The target is a phosphoglycolate phosphatase from Pirellulaceae, possibly a single domain of the protein.

Target sequence: MTALSHLKGIIFDMDGTLVDSGLDFAAMRVEMGLRPGIPILEQLGELSQADRTAKEEILHRHEFEGAKRASMIDGADRLLQALAKEGRPMAIVTRNSTVTTRHTLSFLNIGHYFDIVICREDGPHKPDPWAILEICRRWKFTVDEVVMVGDYELDIQSAQNAGCPSVLFTEGKAPSSVEGNELATHVATHFDELYYLLAPREDSI

The starting design is a 79-residue minibinder: FNARDYPSEQLKWRVENLSRSILELILYIEEYAEGDPEEAAELEEVLEELIEDYNAAKEELEYRKETGEEDDDDFAKYQ

Folding the sequences together gives this model.
Amino acid sequence: MTALSHLKGIIFDMDGTLVDSGLDFAAMRVEMGLRPGIPILEQLGELSQADRTAKEEILHRHEFEGAKRASMIDGADRLLQALAKEGRPMAIVTRNSTVTTRHTLSFLNIGHYFDIVICREDGPHKPDPWAILEICRRWKFTVDEVVMVGDYELDIQSAQNAGCPSVLFTEGKAPSSVEGNELATHVATHFDELYYLLAPREDSI
Amino acid sequence: FNARDYPSEQLKWRVENLSRSILELILYIEEYAEGDPEEAAELEEVLEELIEDYNAAKEELEYRKETGEEDDDDFAKYQ
């Protein structure tokens, strides 16, 4: 048994974990006139409605364009197939919009893997634990029966705030170079490690 | 989406966020999706779903206001 193979449900972030949309958040912040290094949604929440609307138009354009060029991160489709064959429910929690998320999942033909998809419009955003707690409520699982898998500090903070285990997926980067590495329950640098942590395997071949 | 399942504070948050997303989607369809009927149809379908969710949340908030039903504290189900 792997370290997390006993858990009942798996919650994924979409962008940067399962999907690469080619979004350049630093360039987007510059185009939007936002401060570097600060999450976009948090900065938008501080603005007047008029200023926010203008910047949201830029954000939505990039997200829509990203969905049209989206690709699976290498190994993600194989992981989803393996987990689906085991009958373990899967969900998505994303800070991306409903329309963009649906387009991305449809374009890549992976929407059928997920029982629950929580998007920007559905409730409070990561690092708020709401989405994880809501998924647990719908699945009728406790927080210690699910795991949050993400590539960004907000994903790990959301799991910590919910009280559930987490995996930081660094996509080949050294763990020390990725925010959230010290908070995460586990760190996986490649999809082989992530698969090992999440999916049951038999020892013998 | 079942609006009865959520406290009024979350429904208000949802109404506010859905109204912004609906506006942005309408603007996107008008400016960028014209000339591609398959894409326009897909986006209109999502728009209709967002509007349905928005209306459901608003109607539930109106019902609670008319009946004097206070928010229950659903916070306890996450503790």

The site on the target comprises helical residues from Arg52 to Lys68 and from Thr98 to His103, a loop from Arg120 to Pro124, and the helical residues Trp130, Glu134 and Arg138. Every structure and effect on binding described here comes from computation, not experiment. Each mutant is made from, and compared with, the best design so far, called the baseline.

Problem: Binder loop residue Tyr6 hydrogen-bonds to target Glu134 and Arg138, and binder Glu49 in helix 2 forms a salt bridge with target Arg102. What does Y6T/E49N do?

Solution: The mutant ranks lower and is dropped. It cannot be placed reliably on the target. Both shorter side chains may fail to reach their partners, but their effects cannot be separated.

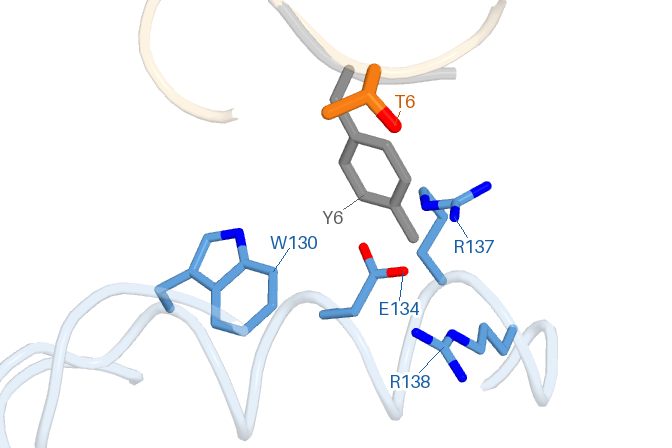
Y6T is overlaid on the earlier pose, with the old side chain gray, the new one orange, and target Trp130, Glu134, Arg137 and Arg138 blue. Throughout, dashed lines are the polar contacts of just the one model drawn; the text goes by what most predictions agree on, which may be fewer bonds.

Problem: Binder Ser21 in helix 1 hydrogen-bonds to target Glu121, while Val46 in helix 2 rests against target Val99. How does S21A/V46P fare?

Solution: It underperforms in silico, so the baseline stays. No dependable binding mode emerges. Alanine lacks the hydroxyl and proline tends to disrupt helices, so either could be responsible.

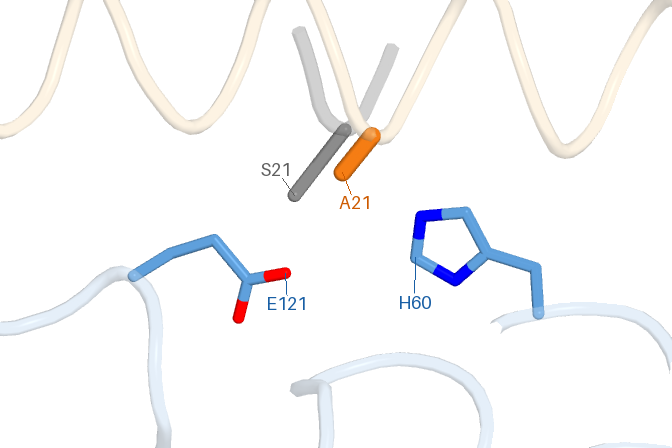
S21A is shown with target His60 and Glu121.

Problem: Binder loop residue Asp5 only grazes target Arg137. What follows from D5L?

Solution: The result is a predicted loss, and Asp5 stays. The mutant's placement is uncertain. Losing a negative charge near arginine may matter, though so faint a contact explains little.

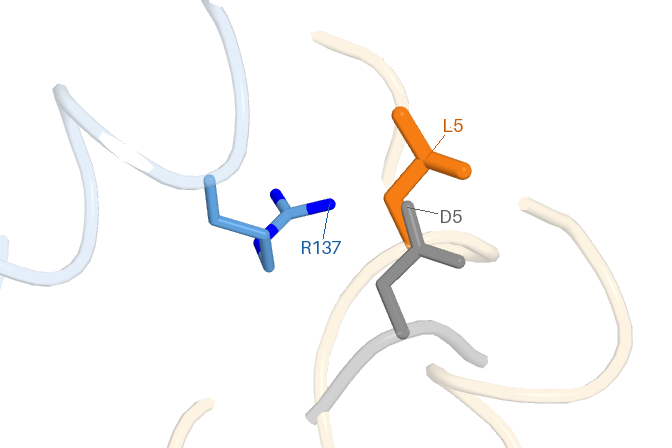
D5L is shown with target Arg137.

Problem: Lys77 in binder helix 3 has no consistent target contact. What does K77P do?

Solution: The ranking is essentially unchanged, and the mutation is not kept. Pro77 brushes target Pro124, probably too lightly to matter.

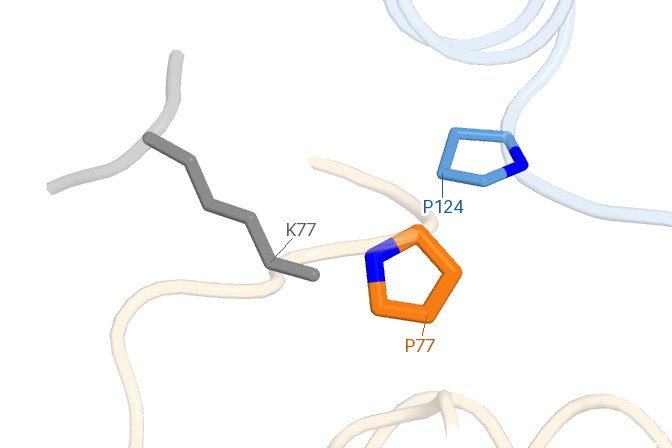
K77P appears near target Pro124, with the old binder overlaid on the new pose.

Problem: Trp13 in binder helix 1 lies against target Glu121, Gly123, Pro124 and His125, and Glu42 in helix 2 just reaches target His103. How does W13D/E42T compare?

Solution: It is predicted to bind worse and is discarded. No reliable complex results. Replacing a broad ring with a small acid near target Glu121 is a plausible cause, although E42T may contribute.

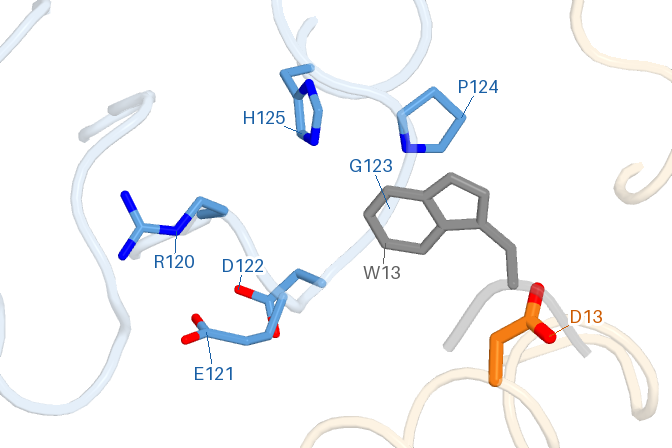
W13D is shown with target residues Arg120 through His125.

Problem: Binder Val46 contacts target Val99. What happens with V46L alone?

Solution: This mutant ranks lower, so valine stays. Its position on the target is unresolved. Leucine is longer and branches farther from the backbone, a shape that may fit poorly here.

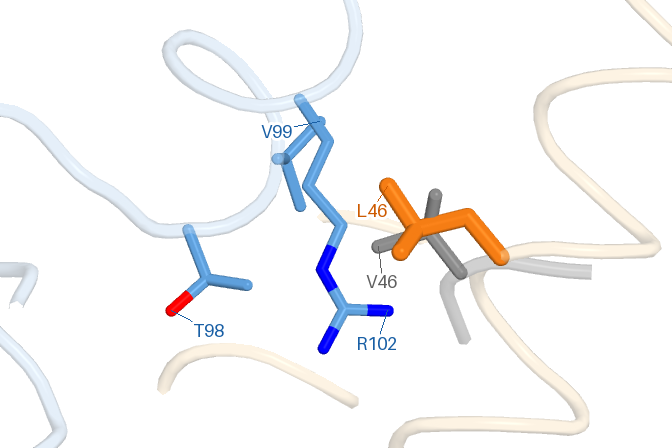
V46L is shown with target Thr98, Val99 and Arg102.

Problem: Binder Tyr6 bonds to target Glu134 and Arg138, whereas Tyr78 in helix 3 has no stable target partner. What does Y6Q/Y78E do?

Solution: A predicted loss leaves the baseline in place. The mutant finds no convincing orientation. Both mutants lacking Tyr6 do worse, suggesting that its ring or reach matters, but neither isolates it.

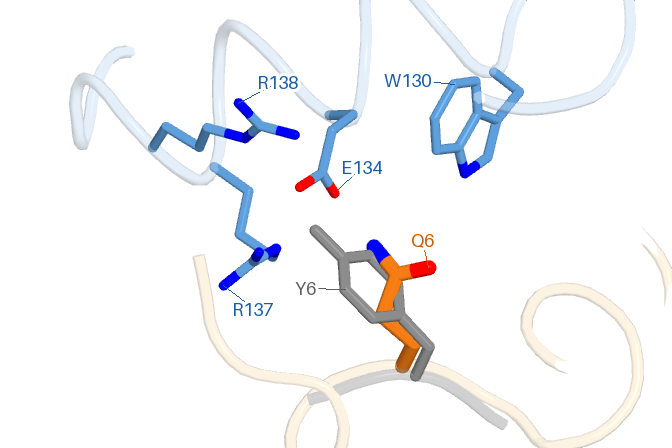
Y6Q is shown with target Trp130, Glu134, Arg137 and Arg138.

Problem: Glu16 in binder helix 1 makes no lasting target contact. What is the effect of E16D?

Solution: Predicted binding is about the same, and Glu16 is retained. Aspartate keeps the charge and likewise leaves the target unengaged.

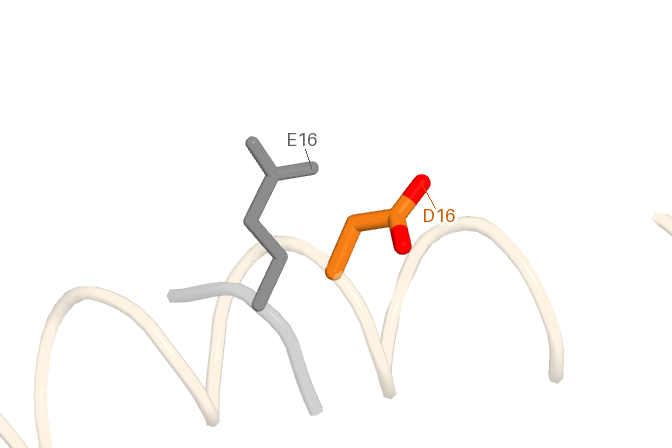
E16D is shown with no target residue close enough to draw.

Problem: Binder Tyr78 has no regular contact with the target. How does Y78F fare?

Solution: It ranks about level with the baseline and is not adopted. Phe78 also lacks a target partner, so the hydroxyl appears dispensable.

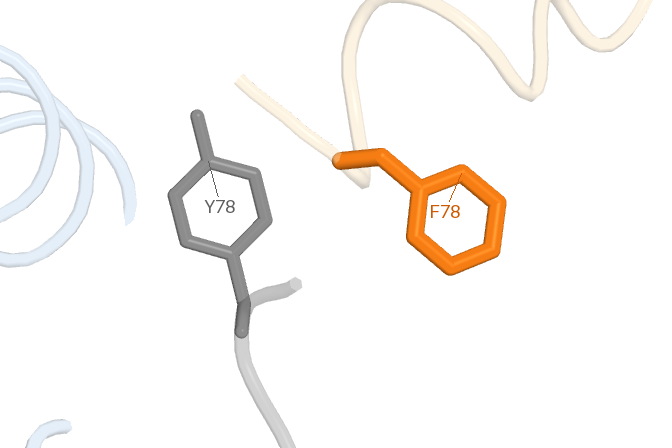
Y78F is shown with the old binder overlaid on the new pose and no target residue nearby.

Problem: Tyr28 in binder helix 1 leans on target Phe64 and hydrogen-bonds to Lys68. What does Y28F do?

Solution: The modelled interface improves, and this becomes the baseline. Phe28 gives up the hydrogen bond and nestles against target His60, Arg61 and Phe64. Binder Glu42 gains a hydrogen bond to target His103, while binder Leu43 and Val46 reach target Val99 and Thr98, respectively. Binder Ser21 loses target Glu121, and binder Trp13 loses target His125. Removing the hydroxyl may let the ring settle more closely against the target helix.

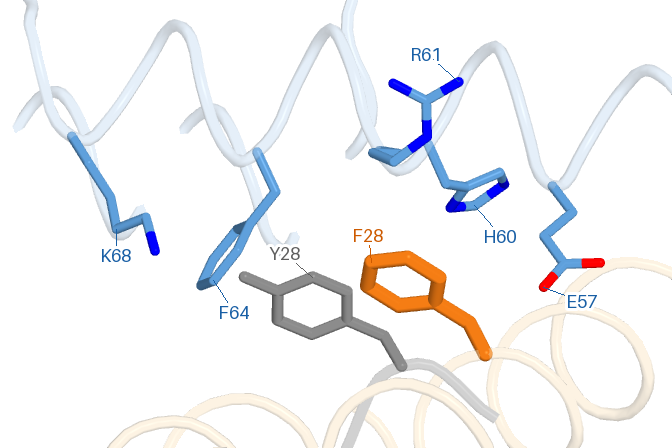
Y28F is shown with target Glu57, His60, Arg61, Phe64 and Lys68.

Problem: Glu31 in binder helix 1 sits near another negative charge, target Glu57. What follows from E31I?

Solution: It underperforms in silico and is rejected. Ile31 makes no consistent contact, and binder Phe28, Leu43 and Val46 lose target Arg61, Val99 and Thr98, respectively, although other contacts form. This rearrangement may outweigh any relief of repulsion.

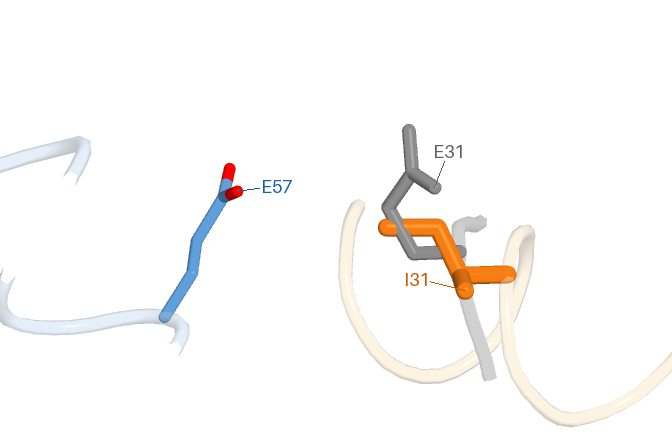
E31I is shown with target Glu57.

Problem: Leu18 in binder helix 1 touches target Glu121. How does L18Y compare?

Solution: The predicted loss is large, and leucine stays. Tyr18 still touches target Glu121 and adds a hydrogen bond to Asp122, while binder Asn17 and Ser21 gain contacts with that loop. However, binder helix 2 loses its salt bridge to target Lys68 and some packing against Thr98 and Val99. The bulkier ring may shift the binder toward the loop at the expense of helix 2.

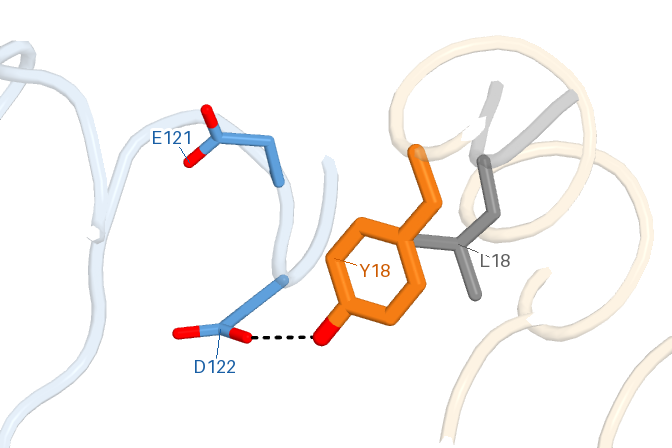
L18Y is shown with target Glu121 and Asp122.

Problem: In binder helix 1, Arg20 lies against the similarly charged target Arg52, and Leu27 skims target Thr53. What does R20K/L27M do?

Solution: It ranks far lower and is dropped. No trustworthy placement is found. Both mutations are chemically conservative, and the old contacts do not explain the result.

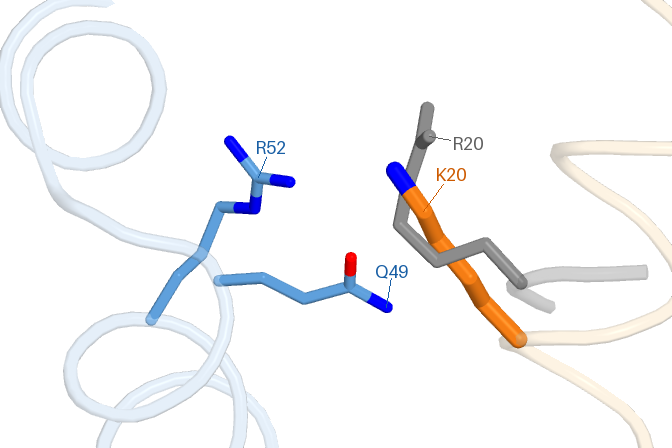
R20K is shown with target Gln49 and Arg52.

Problem: Binder Arg20 still adjoins target Arg52. What about R20H alone?

Solution: There is little predicted change, so the baseline stands. His20 trades the Arg52 contact for a hydrogen bond to target Gln49. Arginine therefore seems inessential, with lost packing perhaps offset by the new bond and reduced repulsion.

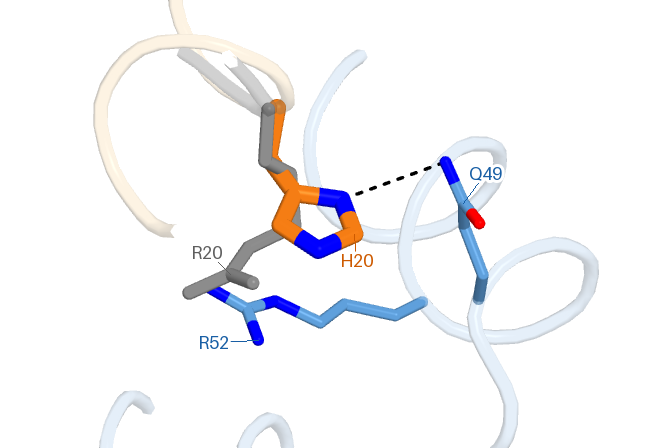
R20H is shown with target Gln49 and Arg52.

Problem: In binder helix 1, Gln10 touches and hydrogen-bonds to target Trp130, and Glu24 presses against target Glu56. How does Q10W/E24A fare?

Solution: It outperforms the baseline by a wide margin in silico and replaces it. Trp10 lies against target Trp130, and Ala24 contacts target Glu56 without a competing charge. Binder Leu23 and Leu25 gain contacts with target Thr53 and Val99, respectively, while hydrogen bonds to target Arg138 and the Asp122 backbone disappear. Aromatic packing, reduced repulsion or both could account for the gain.

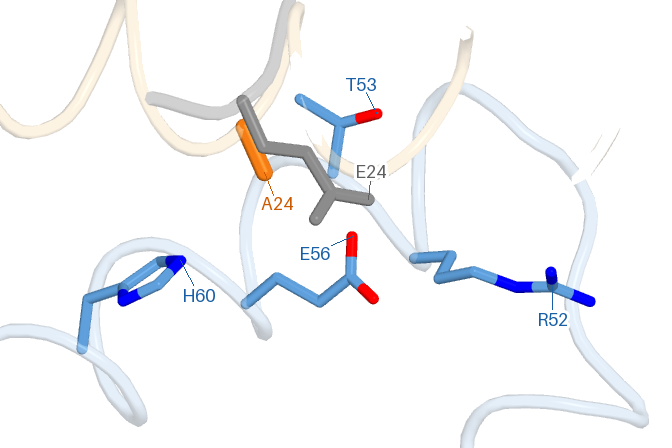
E24A is shown with target Arg52, Thr53, Glu56 and His60.

Problem: Binder Leu25 in helix 1 contacts target Val99, and Leu43 in helix 2 contacts target Phe64 and Val99. What does L25I/L43F do?

Solution: The modelled interface deteriorates sharply, so both leucines stay. Ile25 additionally reaches target His60 and Phe43 reaches target His103, but binder Tyr6, Arg14 and Leu50 lose packing against target Glu134, Asp122 and Glu121, respectively. Altered bulk around Val99 may displace other parts of the binder, though neither mutation is tested alone.

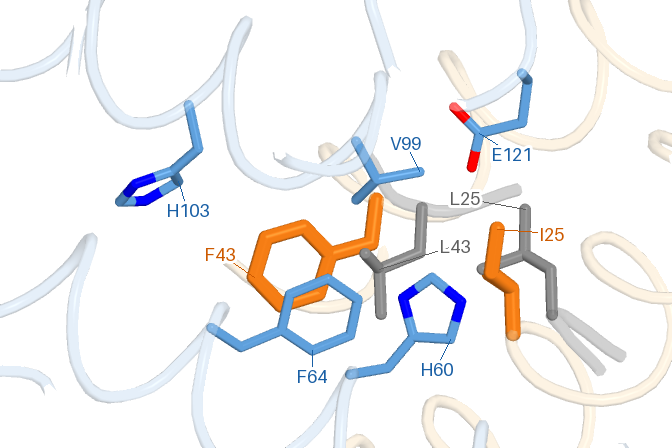
L25I/L43F is shown with target His60, Phe64, Val99, His103 and Glu121.

Problem: Binder Glu16 and Lys77 both lack persistent target contacts. What happens with E16D/K77P?

Solution: The ranking hardly moves, and the pair is not kept. Neither new residue engages the target, and binder Leu23 loses target Thr53 at little apparent cost.

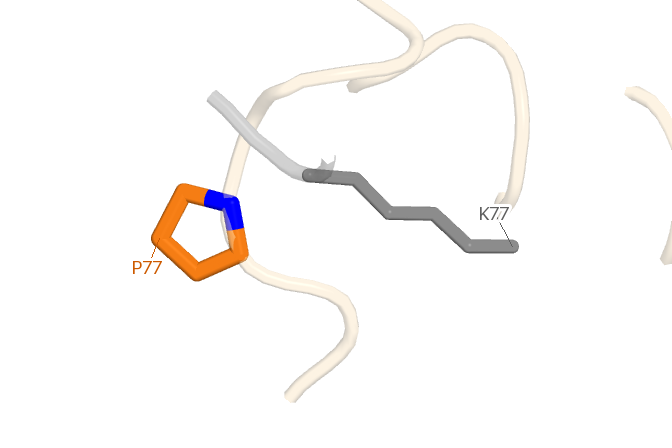
K77P is shown with the old binder overlaid on the new pose and no target residue in range.

Problem: In binder helix 2, Glu39 touches target Phe64 and forms a salt bridge with Lys68, while Val46 meets target Thr98, Val99 and Arg102. How does E39L/V46I compare?

Solution: It performs about equally in silico, leaving the baseline unchanged. Leu39 keeps the Phe64 contact without the salt bridge, and Ile46 retains valine's partners. Binder Tyr32 gains target Arg61, and binder Arg14 exchanges packing on target Asp122 for a backbone hydrogen bond. Isoleucine may fit because, unlike leucine, it shares valine's branching near the backbone, although the two mutations could offset each other.

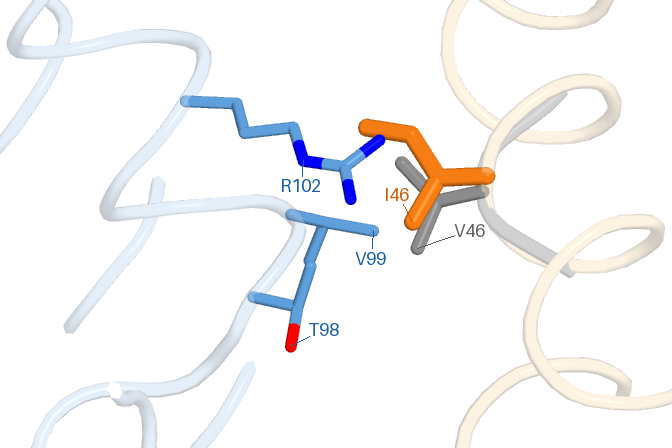
V46I is shown with target Thr98, Val99 and Arg102.

The best design overall carries Q10W/E24A/Y28F. It ranks far higher than the start, and its interface is predicted with confidence.

Final sequence: FNARDYPSEWLKWRVENLSRSILALILFIEEYAEGDPEEAAELEEVLEELIEDYNAAKEELEYRKETGEEDDDDFAKYQ

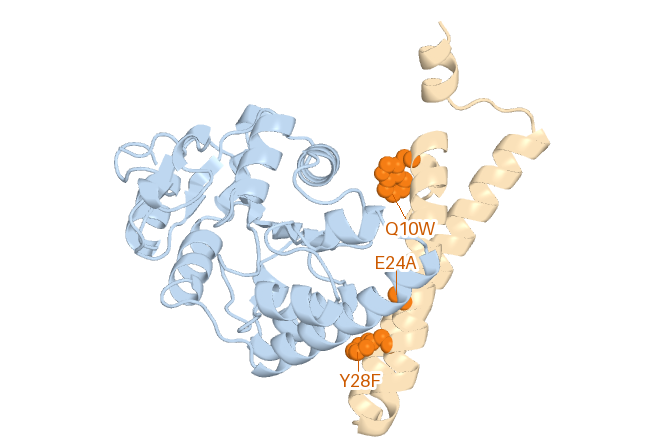
The final complex shows the target in pale blue and the binder in pale orange, with the Q10W/E24A/Y28F side chains as orange spheres.

Against this target, the predictions favor a binder with aromatic side chains along helix 1: Trp10 against target Trp130, Trp13 over target Gly123 and Pro124, and phenylalanine rather than tyrosine at position 28 against target His60, Arg61 and Phe64. They also favor small, neutral Ala24 opposite target Glu56, although its benefit is known only together with Trp10.

Around target Val99, the preferred binder residues are aliphatic: Leu25, Leu43 and valine, or possibly isoleucine, at position 46. Polar contacts complete the modelled interface, joining binder Tyr6, Arg14, Glu42 and Glu49 to target Glu134, Asp122, His103 and Arg102, respectively. The salt bridge from binder Glu39 appears replaceable, and positions 16, 77 and 78 offer no predicted gain from the substitutions tried.

The predictions argue against D5L, E31I, V46L and especially L18Y. Paired mutations also counsel caution about replacing Tyr6 or Trp13, placing proline at position 46, or introducing R20K/L27M or L25I/L43F. Added local contacts are not favored when they appear to unsettle the rest of the interface.